Mutational analysis of a nanobody modelled against a clostridial DUF2007 domain-containing protein

Target, the DUF2007 domain-containing protein from Clostridia: MFKLWNHSAGNKKKLVYTATGNGQYLKIIGILAERGIPYTTRNNSVLRSSGFLQDQFIQYEIYVDEKDAKRAKSAIFSSI

Starting nanobody: QVQLVESGGGLVQAGGSLRLSCAVSGRTSSISVLGWFRQAPGKEREFVAGIFVSSGSSYVADSAKGRFTISRDNAKNSVYLQMDSLKPEDTALYYCAAIDEDYDSDTGELPATTYWGQGTQVTVSS

Co-folded model of the target and the binder:
Amino acid sequence: MFKLWNHSAGNKKKLVYTATGNGQYLKIIGILAERGIPYTTRNNSVLRSSGFLQDQFIQYEIYVDEKDAKRAKSAIFSSI
Amino acid sequence: QVQLVESGGGLVQAGGSLRLSCAVSGRTSSISVLGWFRQAPGKEREFVAGIFVSSGSSYVADSAKGRFTISRDNAKNSVYLQMDSLKPEDTALYYCAAIDEDYDSDTGELPATTYWGQGTQVTVSS
């Protein structure tokens, strides 16, 4: 049984970037932290844990509160 | 619950080098990333470099790439910033930061909390 995927109607989280590998992840979370933008990360390691090489290609999905999504995307894409 | 103590700042001439240190203590078991940020007077805070505690994978911002190197010593719970070829525009208050990513098994997410040190001043004279 899953709890609901746990979005609040008035406080939705938005995916703002999917980083591949640790270096890209560090860049993105550094940008968010410098702007004081709270974030949460989901990685897909469960879906990608079936082989030796899958750990090298971990994807990090980075979410922010809906109210922050525009400024988070702007900060991220101005720095890429 | 996490304390960060920066050291190694100071006054240096352009072209010189400094090595910043940050000792991390307290509840560190879920600290996943250590990093350096800086803020010059009248400017926004800027990410400088970050490193994964577990793997040592790192990133250095473009403004510092080739000049600054981040490293860690896990036995001492410490992170370092080696700053070479310093320029006057590197003058800033440098902050150590620790990112606590405490896995939430209900959501499968890693909500992040950032802890900040007090900062150490770096002044680069021409």

The site comprises a helical face of the target, from Asn22 to Glu34, and an adjacent strand, from Tyr39 to Asn43. The nanobody meets the helix with CDR1 Val33, framework Phe37 and Phe47, and CDR2 Phe52, Ser57 and Tyr59. Its CDR3 runs along the strand and also hydrogen-bonds to target Tyr25 through Glu101.

All structures and effects on binding are computational predictions, not measurements. Numbering is sequential along each chain rather than by an antibody scheme. Each variant is made from, and compared with, the parent sequence, meaning the best design up to that point.

(1) With valine in place of CDR3 Leu110, affinity in silico is on par with the parent sequence. Both residues pack against target Thr41 and pair with it backbone to backbone, a bond that needs no particular side chain. Leucine is retained.

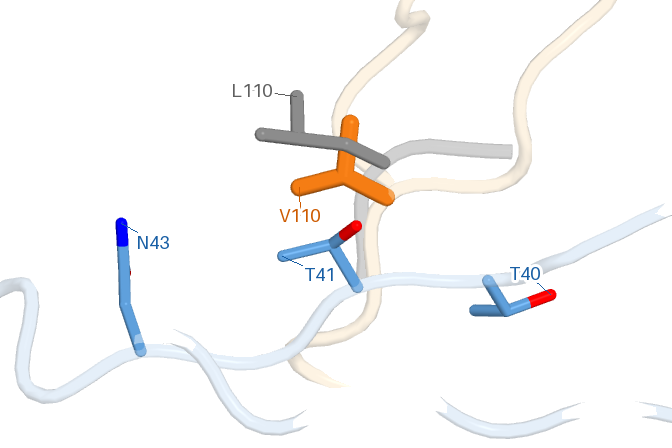
Valine in place of Leu110 near target Thr40, Thr41 and Asn43, with the old side chain gray, the new one orange and target residues blue. Throughout, dashed lines are the polar contacts of just the one model drawn; some don't hold up in repeat predictions, and the text doesn't count them.

(2) Introducing asparagine in place of CDR2 Ser57 is predicted to lower binding sharply. Serine packs against target Asn22 and hydrogen-bonds to it, whereas the variant has no reliable pose. The longer amide may not fit where the small hydroxyl does, and serine stays.

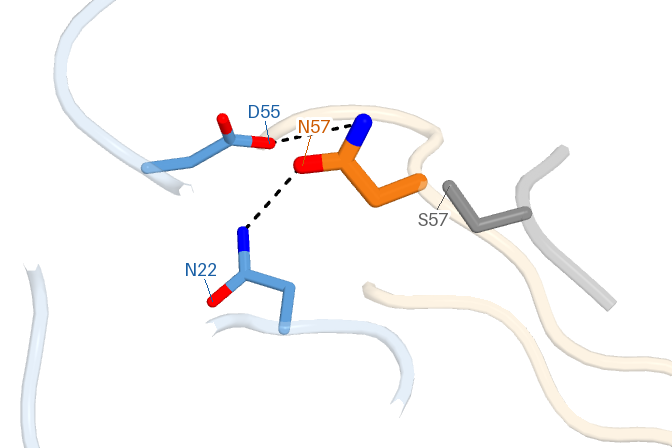
Asparagine in place of Ser57, with target Asn22 and Asp55.

(3) It would seem that threonine in place of CDR2 Phe52 leaves predicted affinity about where it was. Threonine keeps the contacts with target Asn22 and Leu26 but loses Tyr25, suggesting that an aromatic ring is dispensable here. The parent sequence is unchanged.

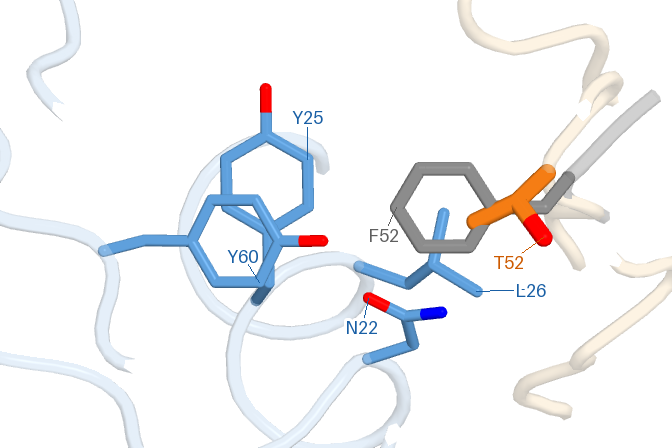
Threonine in place of Phe52, with target Asn22, Tyr25, Leu26 and Tyr60.

(4) For glycine in place of CDR3 Ile99, modelled binding worsens greatly. Isoleucine only grazes target Ile29 and Tyr39, yet without it no dependable pose emerges. Its side chain may brace the loop, which glycine would leave more flexible. Isoleucine is kept.

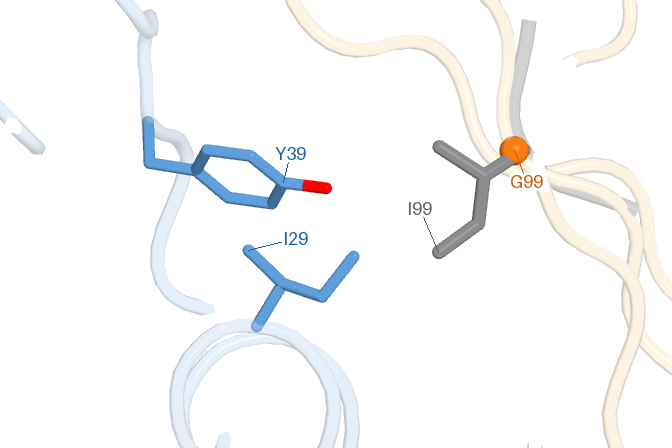
Glycine in place of Ile99, overlaid on the parent pose, with target Ile29 and Tyr39.

(5) With asparagine in place of CDR2 Ile51, computed affinity moves steeply downward. Either residue makes only marginal contact with target Leu26, but binder Ser57 loses its hydrogen bond to target Asn22, and binder Phe52 now touches target Arg48. Position 51 usually faces a nanobody's core, so a polar group may unsettle CDR2. The mutation is dropped.

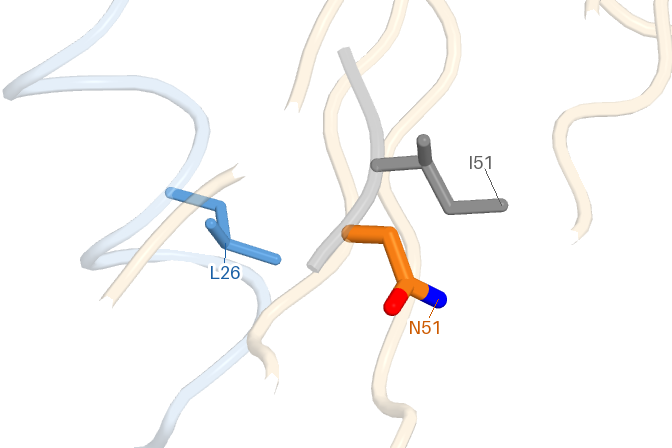
Asparagine in place of Ile51, with target Leu26.

(6) In silico, tryptophan in place of Phe52 together with valine in place of Tyr59 gives a large decline in affinity. The original CDR2 rings flank target Leu26, with Tyr59 also against target Lys27, and the variant cannot be placed with confidence. Crowding at 52 or lost packing at 59 could be responsible, and neither mutation is kept.

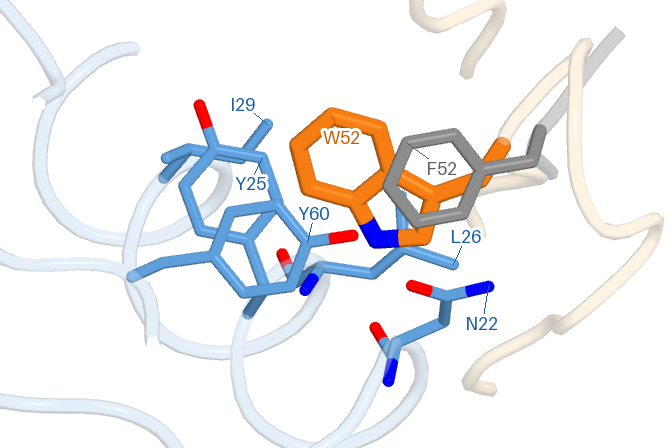
Tryptophan in place of Phe52, overlaid on the parent pose, with target Asn22, Tyr25, Leu26 and Ile29.

(7) Introducing valine in place of Ile51 is expected to lower binding. The glancing contact with target Leu26 is unchanged and does not explain the loss. Taken with the asparagine variant, this suggests that CDR2 needs both the size and the hydrophobicity of isoleucine, which remains.

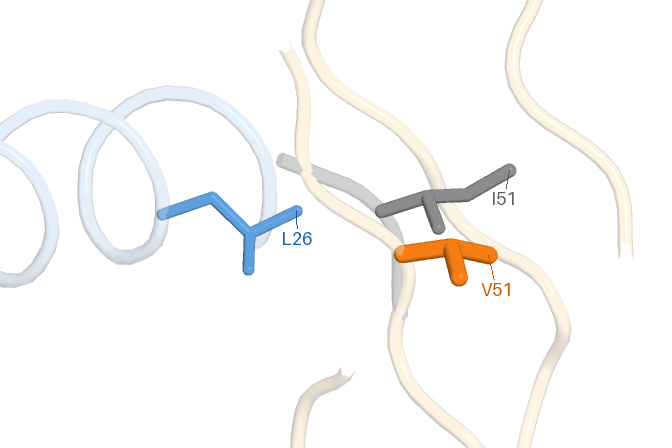
Valine in place of Ile51, with target Leu26.

(8) It would seem that methionine in place of Phe52 leaves modelled affinity higher. Methionine packs against the same target residues, Asn22, Tyr25 and Leu26, so any advantage may lie in how its flexible chain fits the helix surface. This variant becomes the parent sequence.

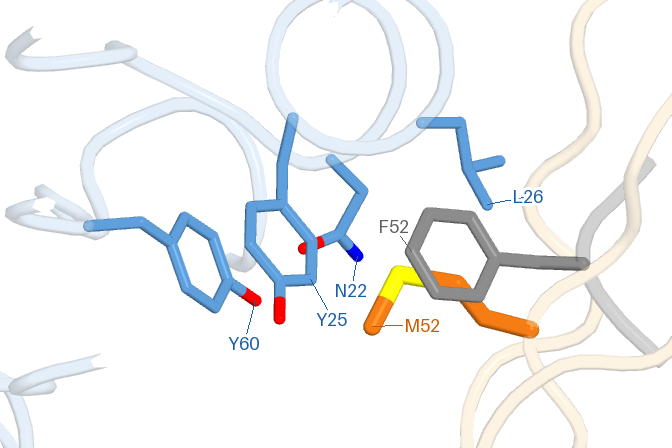
Methionine in place of Phe52, with target Asn22, Tyr25, Leu26 and Tyr60.

(9) For arginine in place of Ile99, predicted binding worsens. Arginine packs against target Tyr39 and hydrogen-bonds to its backbone, but the pose shifts. Although binder Met52 reaches target Tyr60, binder Glu101 and Leu110 lose their hydrogen bonds to target Tyr25 and Thr41, and binder Phe37 leaves target Gly30. The new contacts apparently cost more than they supply, and isoleucine stays.

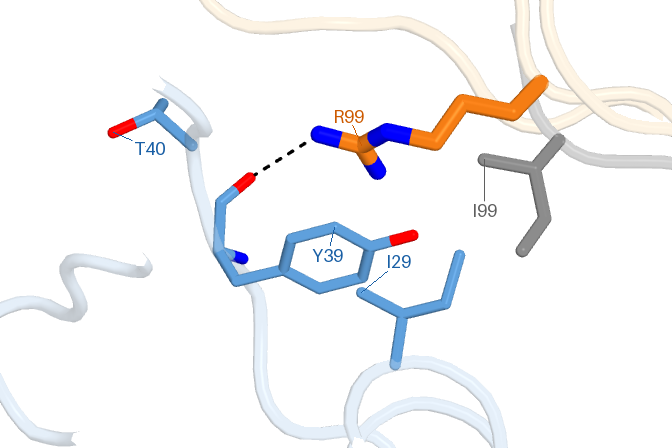
Arginine in place of Ile99, with target Ile29, Tyr39 and Thr40.

(10) With glutamate in place of CDR3 Asp104, computed affinity hardly moves. The charge is conserved and neither residue has a lasting contact with the target. Aspartate is retained.

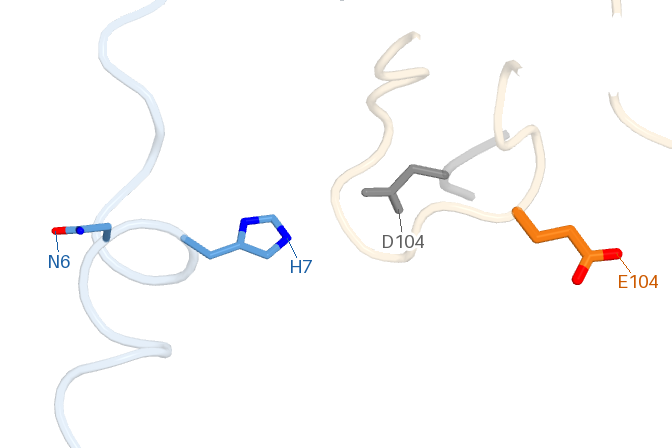
Glutamate in place of Asp104, with target Asn6 and His7.

(11) In silico, methionine in place of Val33 together with glutamine in place of CDR3 Glu109 brings a decline in affinity. Methionine still packs against target Leu26 and Ile29, while glutamine keeps target Arg42 and adds Thr40. Extra bulk against the helix or loss of negative charge beside the arginine could account for the decline, but the two are not separated. Both are discarded.

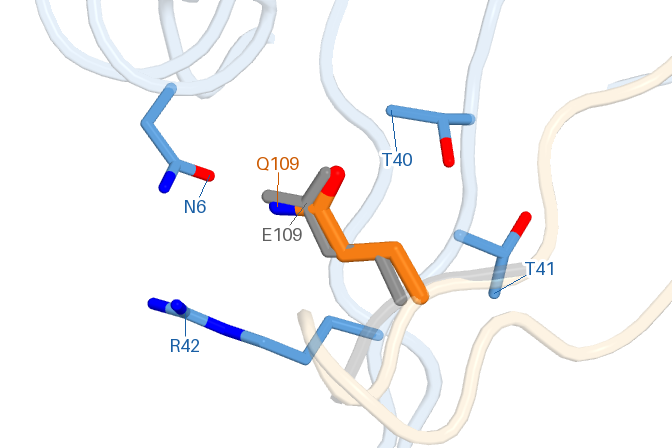
Glutamine in place of Glu109, with target Thr40, Thr41 and Arg42.

(12) Introducing tryptophan in place of Tyr59 and leucine in place of Glu101 is predicted to lower binding severely. No reliable pose results. Leucine cannot reproduce the glutamate's hydrogen bond to target Tyr25, and tryptophan may be too large against target Leu26 and Lys27. Either could dominate, and neither is carried forward.

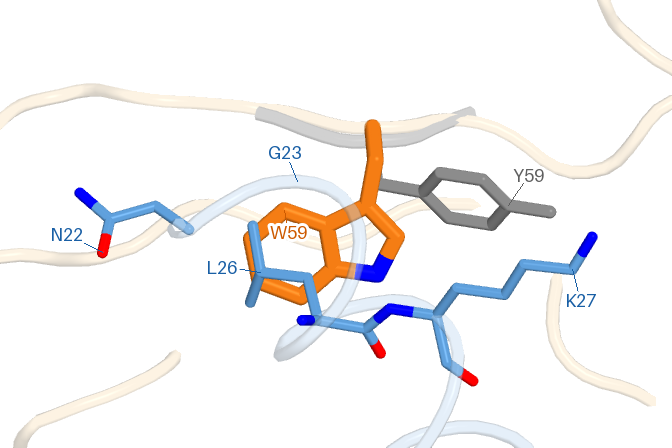
Tryptophan in place of Tyr59, overlaid on the parent pose, with target Asn22, Gly23, Leu26 and Lys27.

(13) It would seem that threonine in place of CDR3 Gly108 leaves predicted affinity roughly unchanged. Glycine brushes target Thr41, Arg42 and Asn43, whereas threonine has no persistent partner, and binder Leu110 stops packing against target Thr41. These contacts appear to matter little. Glycine stays.

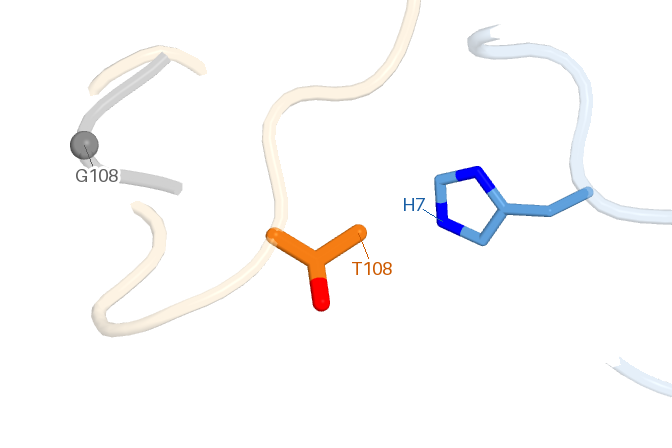
Threonine in place of Gly108, with the parent overlaid on the variant's pose and target Ile-free segment residue His7 drawn.

(14) For tyrosine in place of Met52, modelled binding worsens greatly. Methionine lies against target Asn22, Tyr25 and Leu26, but the tyrosine variant finds no dependable pose. Since phenylalanine is accommodated here, the added hydroxyl is the likely obstacle, perhaps for lack of room. Methionine is kept.

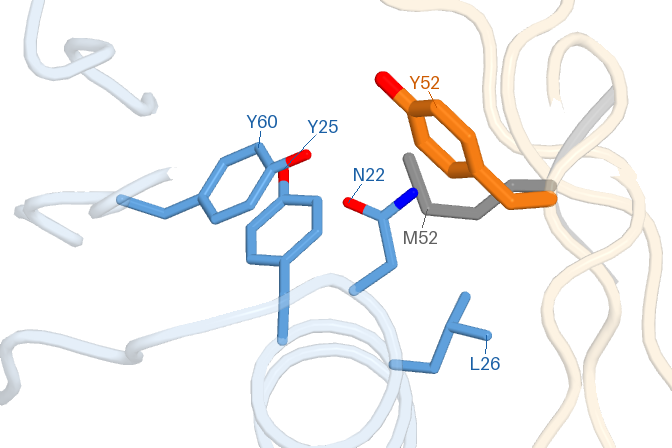
Tyrosine in place of Met52, with target Asn22, Tyr25, Leu26 and Tyr60.

(15) With leucine in place of CDR2 Gly50, computed affinity moves upward. Glycine scarcely reaches target Leu26, whereas leucine packs against both Leu26 and Ile29, plausibly filling a hydrophobic gap. Binder Phe47 gains target Ile31, while binder Phe37 and Met52 give up target Gly30 and Tyr25, respectively. This variant becomes the parent sequence.

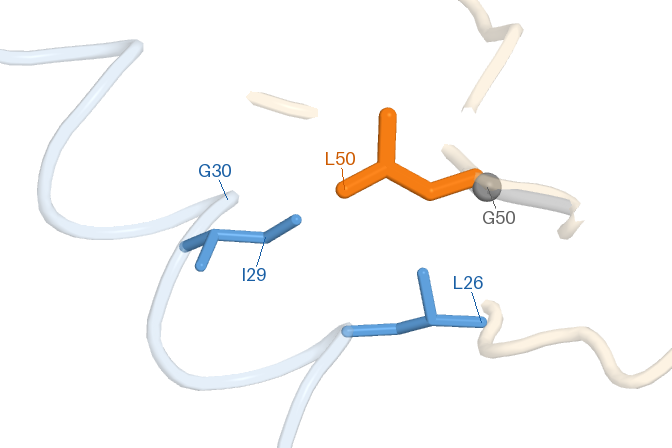
Leucine in place of Gly50, with target Leu26, Ile29 and Gly30.

(16) With phenylalanine restored in place of Met52, affinity in silico is on par with the parent sequence. The ring regains target Tyr25, but binder Val33 loses target Ile29 and binder Ser55 loses a hydrogen bond to target Asn22. Methionine's earlier advantage may thus depend on its neighbours, which now include Leu50. It is retained nonetheless.

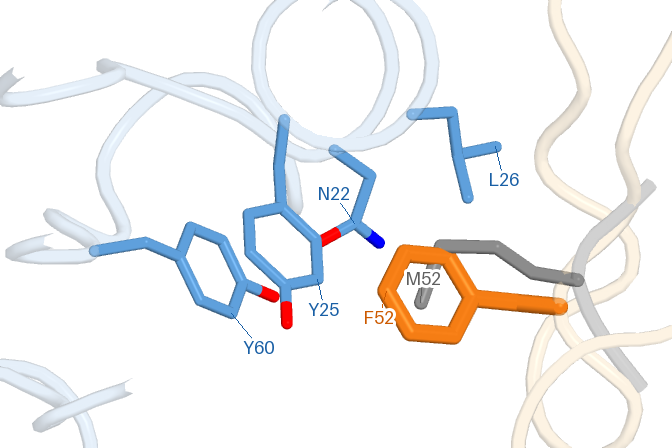
Phenylalanine in place of Met52, with target Asn22, Tyr25, Leu26 and Tyr60.

(17) Introducing arginine in place of CDR2 Ser54 and valine in place of CDR3 Pro111 is expected to raise binding. Position 54 has no stable target contact before or after. Valine packs against target Thr40, which proline only skims, and binder Glu109 gains a hydrogen bond to that threonine. Packing of binder Phe47 against target Glu34 and of binder Leu110 against target Thr41 is lost. Valine's preference for extended backbones may suit the strand pairing, but neither mutation is tested alone. Both enter the parent sequence.

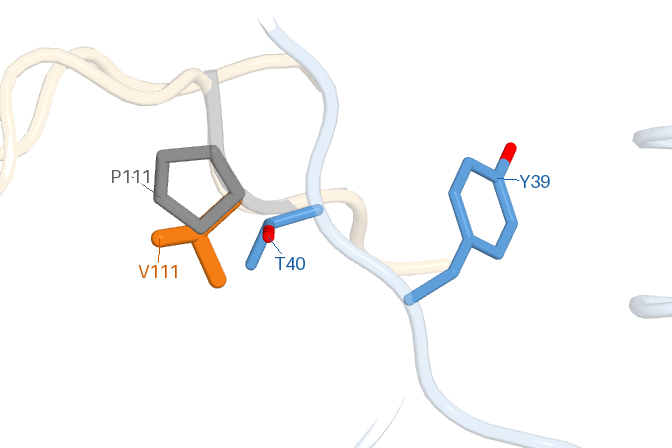
Valine in place of Pro111, with target Tyr39 and Thr40.

(18) It would seem that tyrosine in place of Val111 together with isoleucine in place of Ala112 leaves predicted affinity far lower. The pose shifts, tyrosine has no steady partner, and isoleucine lies against target Gly23 and Gln24 instead of pairing with the Tyr39 backbone. Binder Ser55, Thr107 and Glu109 lose hydrogen bonds to target Asn22, Arg42 and Thr40, respectively. The combined bulk probably prevents CDR3 from lying along the strand, and both mutations are dropped.

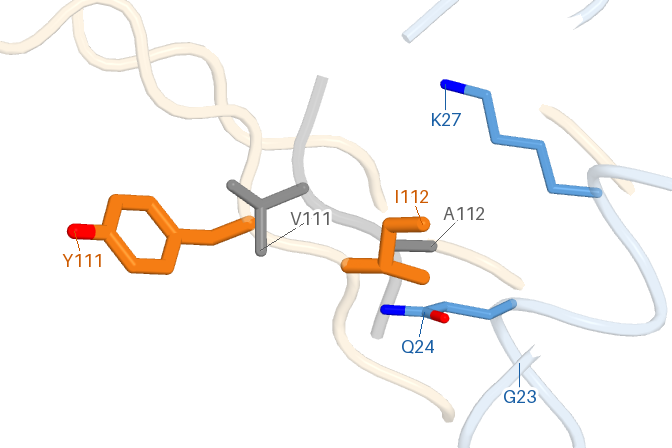
Tyrosine in place of Val111 and isoleucine in place of Ala112, with the parent overlaid on the variant's pose and target Gly23, Gln24 and Lys27 drawn.

(19) For threonine in place of CDR3 Asp100, modelled binding holds. Neither residue engages the target consistently. Binder Met52 regains target Tyr25 while binder Glu109 loses its salt bridge to target Arg42, changes that may offset each other. Aspartate remains.

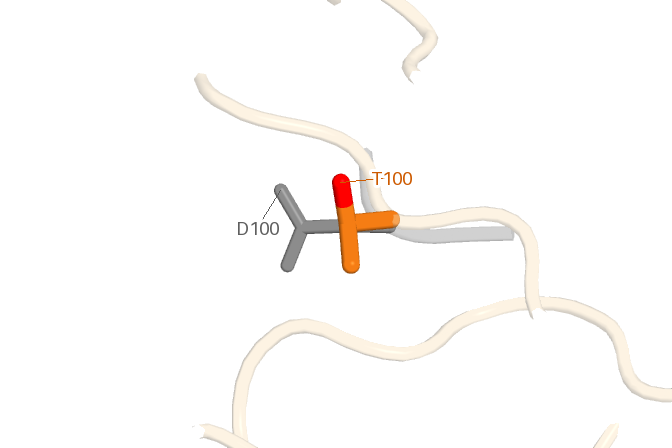
Threonine in place of Asp100, with no target residue close enough to be drawn.

The best design overall is variant 17, which carries Leu50, Met52, Arg54 and Val111. Its interface is modelled with confidence, and it is predicted to bind far better than the starting nanobody.

Final nanobody: QVQLVESGGGLVQAGGSLRLSCAVSGRTSSISVLGWFRQAPGKEREFVALIMVRSGSSYVADSAKGRFTISRDNAKNSVYLQMDSLKPEDTALYYCAAIDEDYDSDTGELVATTYWGQGTQVTVSS

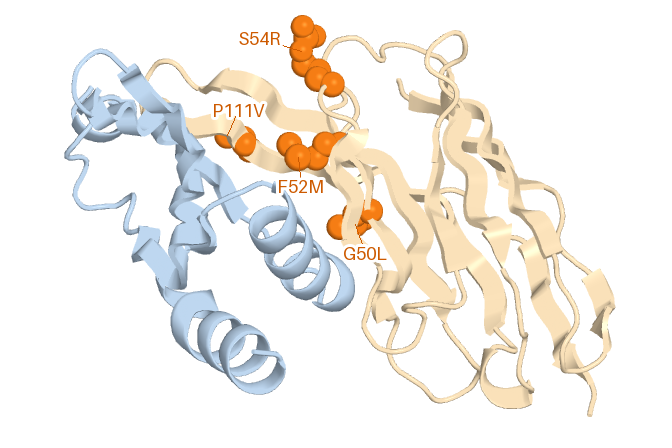
The final complex, with the target pale blue, the binder pale orange and side chains that differ from the start as orange spheres.

On the target helix, the predictions favor a close hydrophobic fit around Leu26, supplied by binder Val33, Leu50, Tyr59 and methionine or phenylalanine at 52. Framework Phe37 and Phe47 cover target Gly30 to Glu34. Small hydroxyl side chains at binder positions 55 and 57 hydrogen-bond to target Asn22, and binder Glu101 does so to target Tyr25.

Along the target strand, they favor backbone pairing of binder residues 110 and 112 with target Thr41 and Tyr39. The preferred sequence has leucine or valine at 110, valine at 111 and alanine at 112, with Glu109 facing target Thr40 and Arg42. Isoleucine is favored at binder positions 51 and 99 despite little direct contact, whereas 100, 104 and 108 tolerate the mutations tried.

The predictions disfavor tyrosine at 52, asparagine at 57, smaller or polar replacements for the two isoleucines, and added bulk at 111 and 112 together. They also disfavor the paired mutations that replace Tyr59 or Glu109, although individual contributions there remain unresolved.